# Sequence edits in a nanobody against a phasin domain-containing protein

The binder covers a helical, highly charged surface on a phasin domain-containing protein from Desulfosarcina. It is a nanobody of 126 residues, and both proteins are numbered sequentially along the chains shown.

Target sequence: MEMNNFVNQMIKFNQSLFDSTFETSVQFQDQVEKAANTMMDQAEWLPGEGRKIYDTAVEAYKAGRSNFKTYIDDGFQQAGNLFK

Starting nanobody: QVQLQESGGGLVQAGGSLRLSCAASERNRYFSRFGWFRQGPGKEREFAAAILTSDGSTYYADSVKGRFTISRDNDKNTVYLQMNSLKPDDTAVYYCAAGYTSSTYYIPRAERYLYWGQGTQVTVSS

Predicted starting complex, target first:
Amino acid sequence: MEMNNFVNQMIKFNQSLFDSTFETSVQFQDQVEKAANTMMDQAEWLPGEGRKIYDTAVEAYKAGRSNFKTYIDDGFQQAGNLFK
Amino acid sequence: QVQLQESGGGLVQAGGSLRLSCAASERNRYFSRFGWFRQGPGKEREFAAAILTSDGSTYYADSVKGRFTISRDNDKNTVYLQMNSLKPDDTAVYYCAAGYTSSTYYIPRAERYLYWGQGTQVTVSS
Repeated sequence: MEMNNFVNQMIKFNQSLFDSTFETSVQFQDQVEKAANTMMDQAEWLPGEGRKIYDTAVEAYKAGRSNFKTYIDDGFQQAGNLFK
Repeated sequence: QVQLQESGGGLVQAGGSLRLSCAASERNRYFSRFGWFRQGPGKEREFAAAILTSDGSTYYADSVKGRFTISRDNDKNTVYLQMNSLKPDDTAVYYCAAGYTSSTYYIPRAERYLYWGQGTQVTVSS
């Protein structure tokens, strides 16, 4: 078995493992957000700015989560290209 | 780089139907909310429909409720807007938009959508 082929298969295996773990984590985090949104919907109006702050923080977190996945995907693609 | 790409617009007779598509980037952006907005001639951009990816909940402006249906292809990161019983007043550029939150408080608010397509023209003739 050629070394580059073996390394490339290991890269793809690790990428698949990361993808599965990440997707599972996303599903869990999205359920946590849904529960948190339900709690925030029941909260009093005090302070009115609190809901906007919460929504903005969730948006920023999820944008960062997506950017992290893209960064990792790009890393796997670059590694795969090196061992073709 | 364009994150969202609309297609399916065109010219149709009143009473007819069109299906718009919006494909999101393959770079795994994990959007939680997709929306369709439209801007008619001389009008402000207005909310038409939205779908949440967490549970598939759909939301519609009163002007399109019962005639438009938003849906999503789970595996292809693609959102559809089925437009039935079209009227001349539906003539507009239709924009696909996306955001990361599942909060319902801001669904009709264009400023809460982070990514936008370039738009597709829908023209309904009388």

The target surface has three kinds of ground. F22 and V26 form a greasy patch beside E23. E33, N37, R51, K52, D55, V58 and E59 make a mostly polar, charged stretch. K62, A63, S66, K69, T70, D73 and D74 continue it with mixed charges and small side chains. The starting nanobody has no reliable modelled pose here, so its contacts cannot be read. All structures and binding effects below are computed, not measured, and may be mistaken.

Each mutant is compared with the best design so far, which at first is the starting nanobody.

## S32K + Y100K

This mutant places lysine at position 32 in CDR1 and at position 100 in CDR3. Its predicted affinity falls, and the best design so far is unchanged. Neither the parent nor the mutant has a trustworthy pose, so the contacts cannot explain the result. Both edits add positive charge, but whether that charge does the harm is unknown.

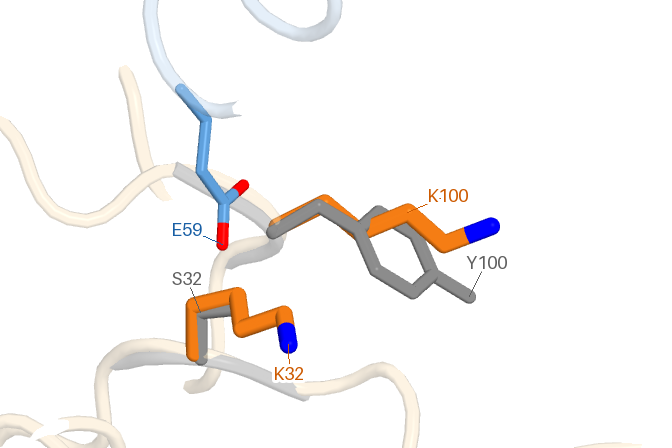
Close-up of S32K and Y100K, with the old binder laid onto the new pose: old side chains gray, new ones orange, target residue E59 blue. In every panel, a dashed line is a polar contact in that particular model; only those that persist from model to model count as bonds in the text.

## S32G + L114T

Here S32 in CDR1 becomes glycine and L114 in CDR3 becomes threonine. The pair is predicted to boost binding greatly, and both edits are carried forward. The model now offers a readable pose, in which G32 sits at the edge of target K62 and T114 just reaches target E59. Threonine's polarity probably suits the charged E59 better than leucine's greasy side chain, though the two edits are not separated.

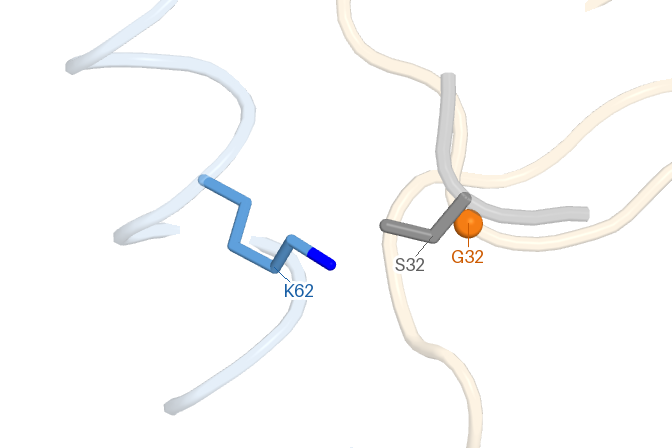
Close-up of S32G beside target residue K62.

## Y30P + S103T

This mutant changes Y30 in CDR1 to proline and S103 in CDR3 to threonine. Predicted affinity falls sharply, so neither edit is kept. In the best design so far, Y30 packs against target F22, E23 and V26 and hydrogen-bonds to E23, while S103 hydrogen-bonds to target R51 and D55. The mutant has no dependable pose. Proline lacks tyrosine's aromatic ring and hydroxyl, which may explain much of the loss; threonine keeps a hydroxyl, so its share is less clear.

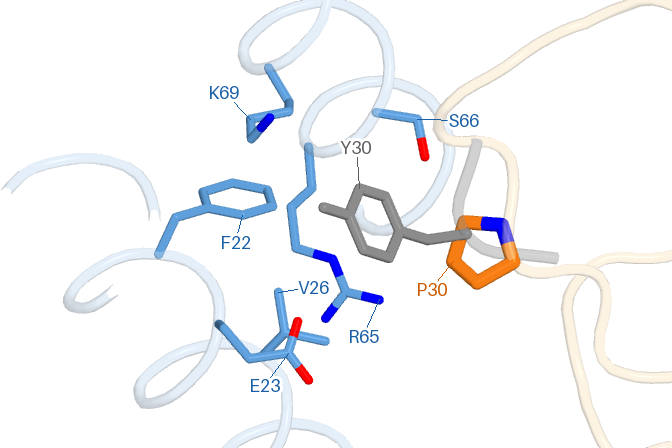
Close-up of Y30P with target residues F22, E23, V26, R65, S66 and K69.

## R33K + G99A + Y100G

Three edits come together: R33K in CDR1, and G99A and Y100G in CDR3. They are predicted to diminish binding severely, and the best design so far stands. Before the change, R33 forms a salt bridge with target E59, and G99 lies at the edge of the same residue. Y100 packs on target E59, K62, A63 and S66, and its backbone hydrogen-bonds to E59 and K62. Afterward no pose can be relied on. Glycine has no side chain with which to replace tyrosine's packing, a likely contributor, but the edits are not isolated.

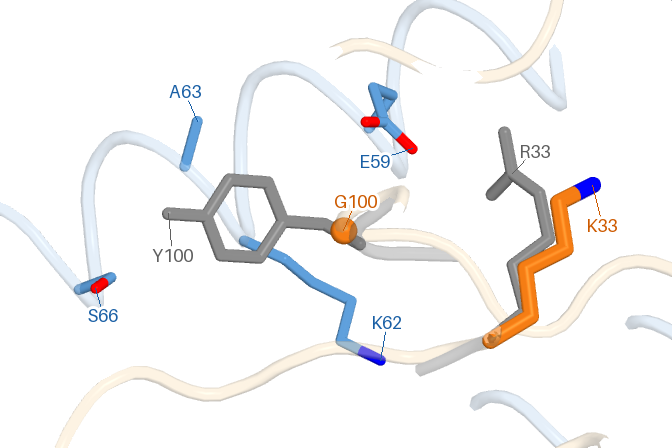
Close-up of R33K and Y100G, with the mutant laid onto the earlier design's pose, and target residues E59, K62, A63 and S66.

## D55W + Y100M

The binder's own D55, in CDR2, becomes tryptophan, and Y100 becomes methionine. Predicted affinity drops steeply, and both edits are discarded. Binder D55 has no steady target contact, whereas W55 packs on target D30, Q31 and K34. M100 still packs on target E59 and K62 and keeps its backbone bond to K62, but loses A63, S66 and the backbone bond to E59. Binder N28 gains contacts with target S66, K69 and T70, while R33 loses its salt bridge with E59 and T101 its backbone bond there. The new contacts apparently do not compensate, perhaps because methionine lacks tyrosine's aromatic ring and hydroxyl.

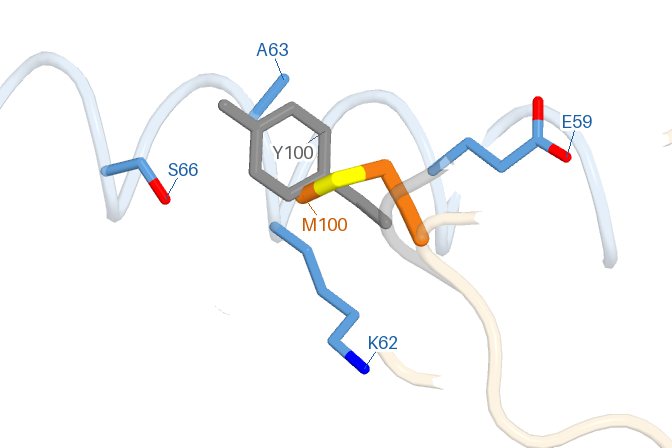
Close-up of Y100M with target residues E59, K62, A63 and S66.

## Y100A + Y105M

Two CDR3 tyrosines change, Y100 to alanine and Y105 to methionine. The mutant is predicted to bind far more weakly, and the best design so far remains in place. Y100 brings the packing and backbone bonds already described, and Y105 packs on target R51. No reliable pose survives the edits. Alanine is too small to replace tyrosine's broad packing, which fits the loss, although Y105M may also contribute.

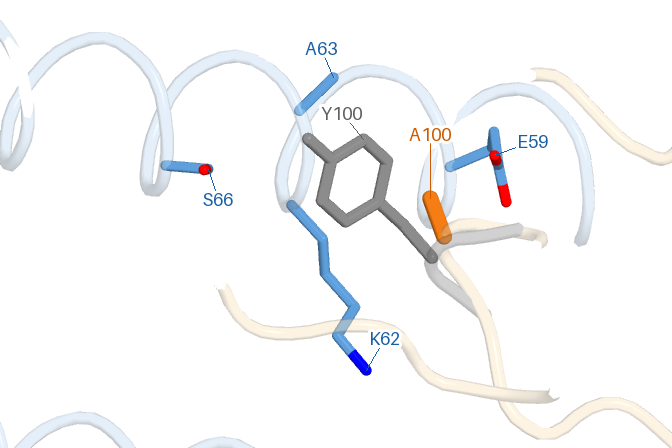
Close-up of Y100A, with the mutant laid onto the earlier design's pose, and target residues E59, K62, A63 and S66.

## N28I + T101P + Y106G

This mutant combines N28I in CDR1 with T101P and Y106G in CDR3. A large fall in predicted affinity follows, and none of the edits is retained. N28 has no steady target contact beforehand, and Y106 only skirts target K52 and D55. T101 does more: it packs on target V58 and E59, and its backbone hydrogen-bonds to E59. The mutant's pose is not dependable. Proline restricts the backbone and is poorly suited to backbone hydrogen bonding, so T101P is a plausible, though unproven, source of trouble.

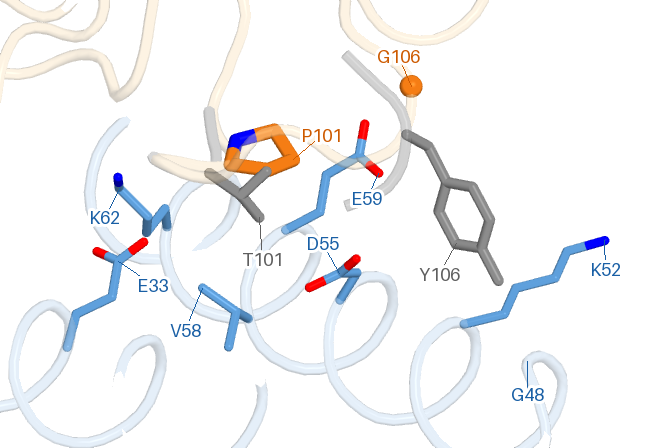
Close-up of T101P and Y106G with target residues E33, G48, K52, D55, V58, E59 and K62.

## Y100D + S102D + Y106K

Three CDR3 residues change charge: Y100 and S102 become aspartate, and Y106 becomes lysine. The combination is predicted to diminish binding drastically, so the best design so far is kept. Y100 packs around target E59 and K62, the backbone of S102 hydrogen-bonds to target E33, and Y106 lies at the fringe of K52 and D55. With the edits, the model gives no firm placement. Aspartates near E59 and E33 would probably meet like charge, but the edits' separate effects are unknown.

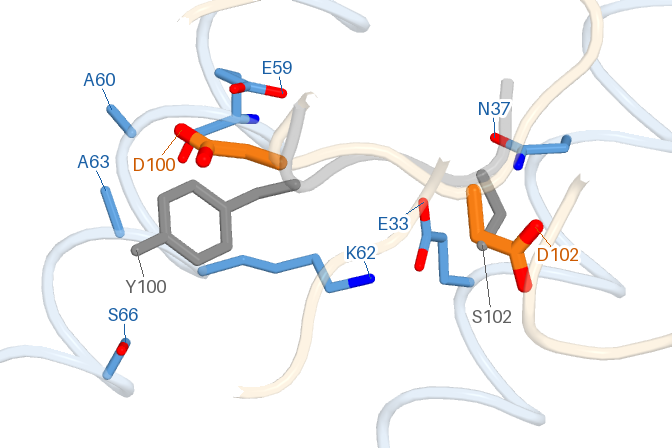
Close-up of Y100D and S102D, with the mutant laid onto the earlier design's pose, and target residues E33, N37, E59, A60, K62, A63 and S66.

## Y30I + Y106D

Y30 in CDR1 becomes isoleucine, and Y106 in CDR3 becomes aspartate. Predicted affinity again falls by a large margin, and the edits go no further. I30 loses every steady contact that Y30 makes with target F22, E23 and V26. D106 stays near K52 but leaves D55. Binder R29 gains contacts with target S66 and N67, while R33 loses its salt bridge with E59 and T101 its packing on V58 and E59. Isoleucine is greasy but has neither an aromatic ring nor a hydroxyl, so greasiness alone seems not to replace Y30.

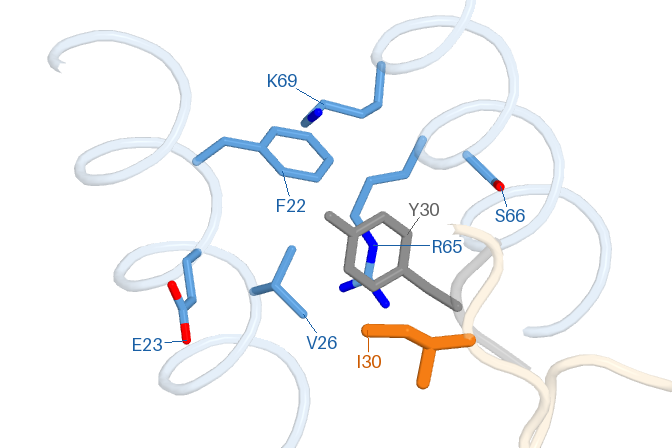
Close-up of Y30I with target residues F22, E23, V26, R65, S66 and K69.

## G32A + R112Y + T114K

The edits are G32A in CDR1, and R112Y and T114K in CDR3. Together they are predicted to weaken binding markedly, and the best design so far does not change. All three original residues make only marginal contacts: G32 with target K62, R112 with T56, and T114 with E59. The mutant has no trustworthy pose. These slight contacts do not explain so large a drop, particularly since lysine's positive charge might be expected to suit E59.

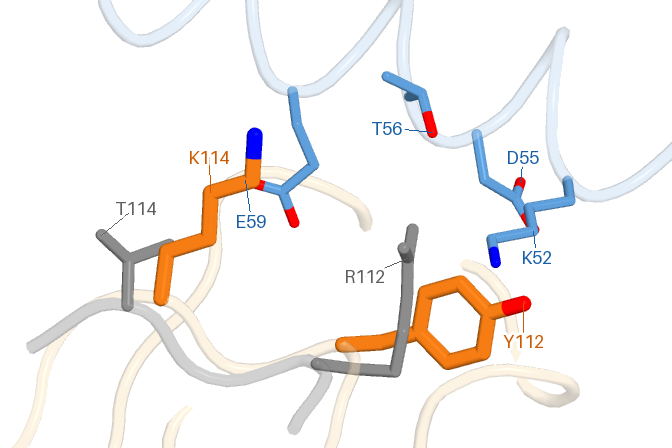
Close-up of R112Y and T114K with target residues K52, D55, T56 and E59.

## R33K + G99S + A110P

This mutant joins R33K in CDR1 to G99S and A110P in CDR3. Predicted affinity rises, and all three edits enter the best design so far. K33 no longer makes the salt bridge that R33 forms with target E59. S99 remains at the edge of E59, and position 110 has no steady target contact before or after. Elsewhere in the binder, T101 gains a hydrogen bond to target E33, S102 one to N37, and R112 a salt bridge with D55, while T101 stops packing on E59. These polar gains may outweigh the losses, but which edit brings them about is not known.

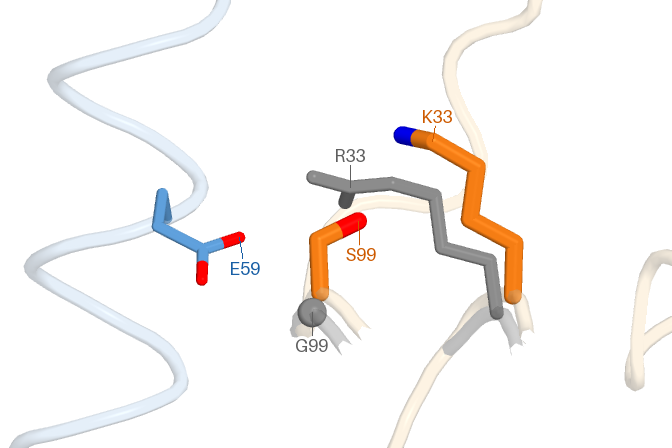
Close-up of R33K and G99S with target residue E59.

## R29K + T114F

R29 in CDR1 becomes lysine, and T114 in CDR3 becomes phenylalanine. The mutant is predicted to bind less well, so both edits are dropped. K29 gains a hydrogen bond to target S66, where R29 has no steady contact. T114 exchanges its hydrogen bond to target E59 for the packing of F114 on that residue. Binder T101 also loses packing on V58, and Y105 loses it on K52. Phenylalanine's nonpolar side chain cannot replace threonine's polar interaction with E59, a possible reason for the decline.

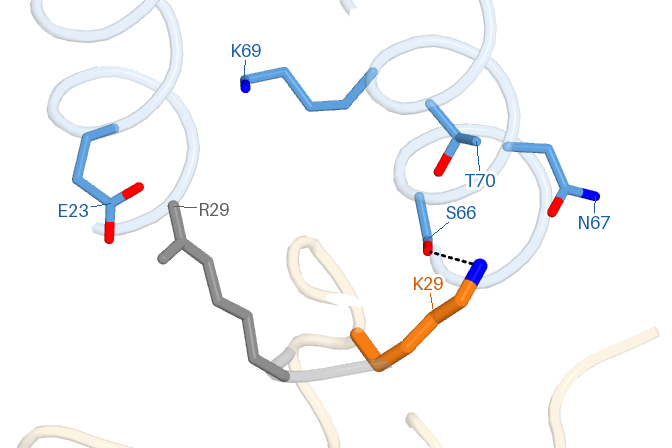
Close-up of R29K with target residues E23, S66, N67, K69 and T70.

## P108D + Y113W

Both edits lie in CDR3: P108 becomes aspartate and Y113 becomes tryptophan. They are predicted to boost binding, and both are carried forward. Neither position has a steady target contact before or after. The differences appear elsewhere in the binder: the backbones of R27 and R29 gain hydrogen bonds to target T70 and S66, and T114 packs on E59, while T101 loses packing on V58. The benefit therefore seems indirect, and the contacts do not show how the edits produce it.

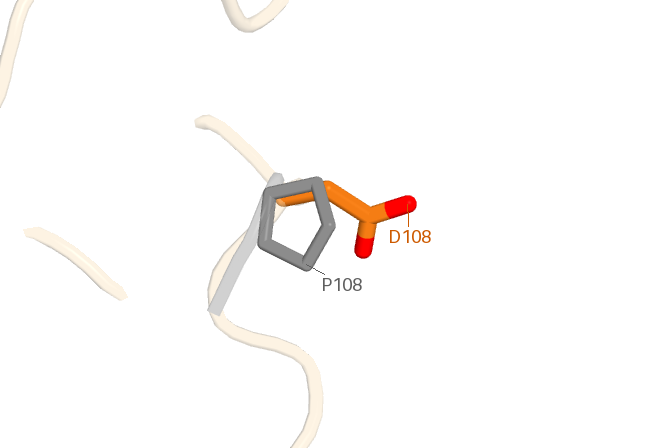
Close-up of P108D, with no target residue close enough to be drawn.

## Y30H + R112E + Y115D

This mutant pairs Y30H in CDR1 with R112E and Y115D in CDR3. Predicted affinity falls, and the best design so far is untouched. H30 keeps the hydrogen bond to target E23 and packing on V26, but loses F22. E112 swaps the salt bridge with D55 for one with K52, and D115 gives up marginal contacts with E59 and A63. Binder R29, S99 and Y106 gain hydrogen bonds to N67, E59 and the backbone of G48, respectively. R27, however, loses its contacts with T70 and D74. Histidine is a smaller aromatic than tyrosine, which may account for the thinner packing at position 30, though not necessarily the whole decline.

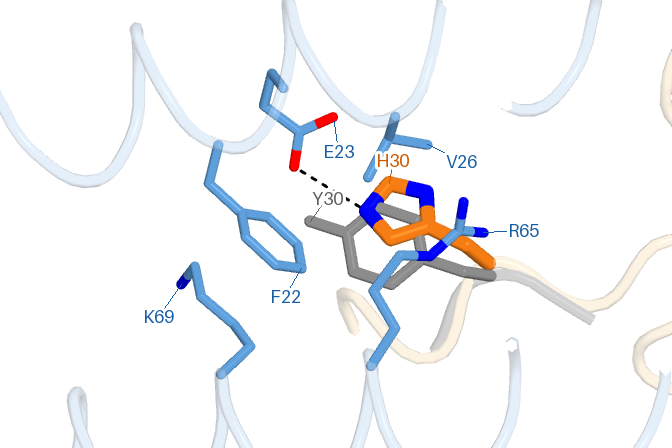
Close-up of Y30H with target residues F22, E23, V26, R65 and K69.

## G32S + R112A

G32 in CDR1 returns to serine, and R112 in CDR3 becomes alanine. Predicted affinity is essentially level, and the best design so far is retained. S32 gains a hydrogen bond to target K62, while A112 loses the salt bridge with D55. The backbone of R27 switches its hydrogen bond from T70 to S66, R29 loses its backbone bond to S66, and Y100 loses its hydrogen bond there. Gains and losses may offset one another, so this result does not prove that R112 is dispensable on its own.

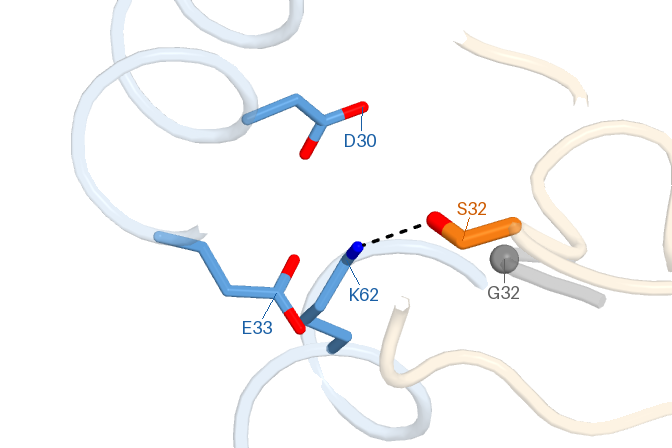
Close-up of G32S with target residues D30, E33 and K62.

## S103H + Y115R

Two CDR3 edits are combined, S103H and Y115R. They are predicted to diminish binding strongly, and neither is kept. H103 retains a hydrogen bond to target D55 and packs on it, but loses R51. R115 stays at the edge of A63 and leaves E59. Binder S99 gains a hydrogen bond to E59, and T101 regains packing on V58 and E59, yet the backbone bonds from R27 to T70 and R29 to S66 disappear. Histidine is bulkier than serine and may fit less well between R51 and D55, but Y115R clouds the comparison.

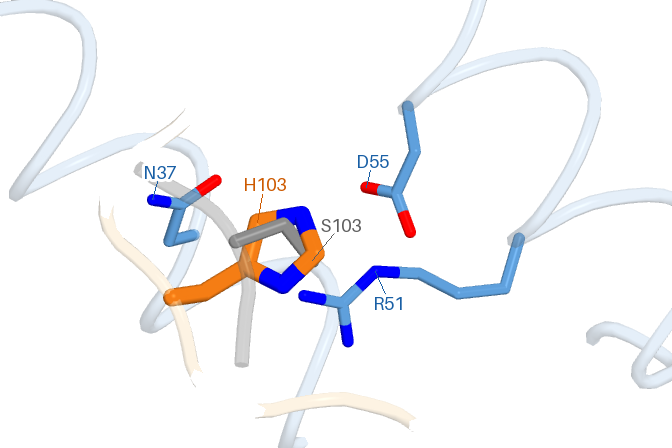
Close-up of S103H with target residues N37, R51 and D55.

## R29D + T101R + R112D

The edits are R29D in CDR1, and T101R and R112D in CDR3. Predicted affinity falls heavily, and the best design so far holds. R29 forms a salt bridge with target D73 and a backbone hydrogen bond to S66, despite lying near the like-charged K69; D29 keeps only the backbone bond. R101 loses T101's bonds to E33 and E59, and D112 loses the salt bridge with D55. The whole pose shifts, and R27 also loses T70 and D74. Aspartate cannot form arginine's salt bridges with D73 and D55, a likely part of the damage.

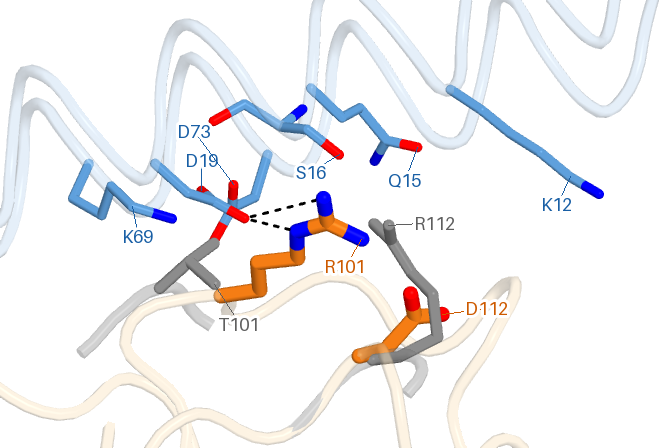
Close-up of T101R and R112D, with the old binder laid onto the new pose, and target residues K12, Q15, S16, D19, K69 and D73.

## Y30R + T101Y

Y30 in CDR1 becomes arginine, and T101 in CDR3 becomes tyrosine. The mutant is predicted to bind much more weakly, so both edits are left out. R30 forms a salt bridge with target E23 and packs on V26, but loses F22. Y101 packs on E33, N37, D55, V58 and E59 and hydrogen-bonds to N37, R51 and D55; it keeps its backbone bond to E59 but loses the hydrogen bond to E33. R29 gains hydrogen bonds to S66 and N67, while R27 loses T70 and D74. Arginine supplies charge but no aromatic ring for the greasy patch, one possible reason that the added contacts do not help.

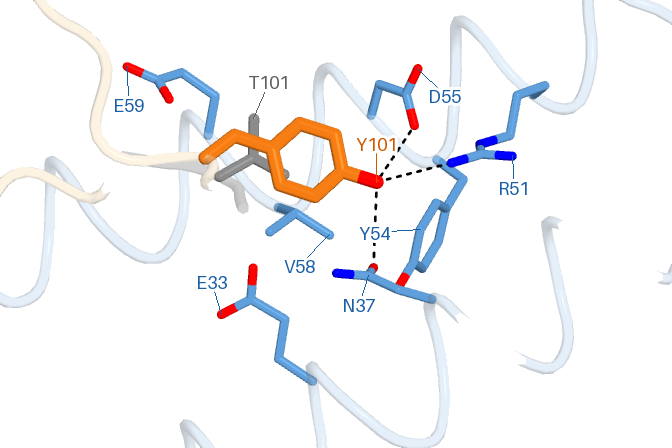
Close-up of T101Y with target residues E33, N37, R51, Y54, D55, V58 and E59.

## The best design overall

The best design overall carries S32G + L114T + R33K + G99S + A110P + P108D + Y113W. Its predicted affinity is far above that of the starting nanobody, and its modelled interface is confident.

Final nanobody: QVQLQESGGGLVQAGGSLRLSCAASERNRYFGKFGWFRQGPGKEREFAAAILTSDGSTYYADSVKGRFTISRDNDKNTVYLQMNSLKPDDTAVYYCAASYTSSTYYIDRPERWTYWGQGTQVTVSS

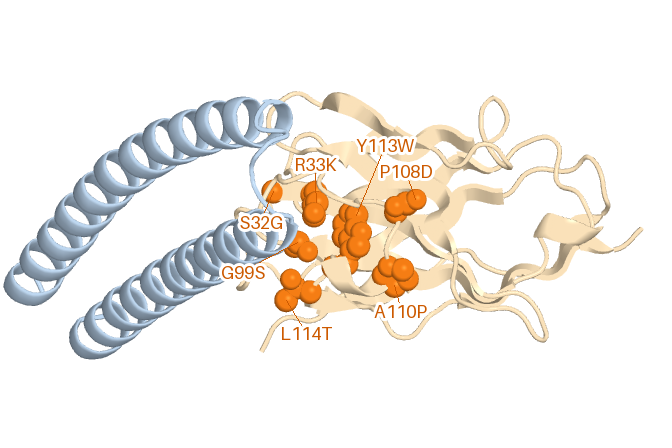
The whole final complex, with the target pale blue, the binder pale orange, and the side chains that differ from the start as orange spheres.

## What this target wants from a binder

The predictions favor an aromatic side chain with a hydroxyl at binder position 30, facing target F22, E23 and V26. Proline, isoleucine, histidine and arginine all appear there in weaker mutants, though always with other edits. Tyrosine is likewise favored at position 100, where it packs across E59, K62, A63 and S66. Lysine, glycine, methionine, alanine and aspartate each accompany a loss, but none is tested alone, and lysine is tried only before a reliable pose exists.

Small polar residues suit the middle of CDR3. T101, S102 and S103 reach E33, N37, R51, D55 and E59, and every replacement tried there belongs to a weaker mutant. Threonine at 114 also appears suited to E59, better than phenylalanine or lysine in the combinations tried.

Positive charge at positions 27 and 29 matches the acidic D74 and D73. At 112, arginine pairs with D55, and acidic replacements accompany losses; alanine, however, comes with no net change when paired with G32S. At 33, lysine is acceptable even without the salt bridge that arginine makes.

The predictions advise against acidic side chains facing E33, E59, D55 or D73, and against proline at 30 or 101, while A110P sits within a successful combination. They also caution against judging an edit by its new contacts alone: T101Y gains many in a much weaker mutant, while P108D + Y113W helps without touching the target.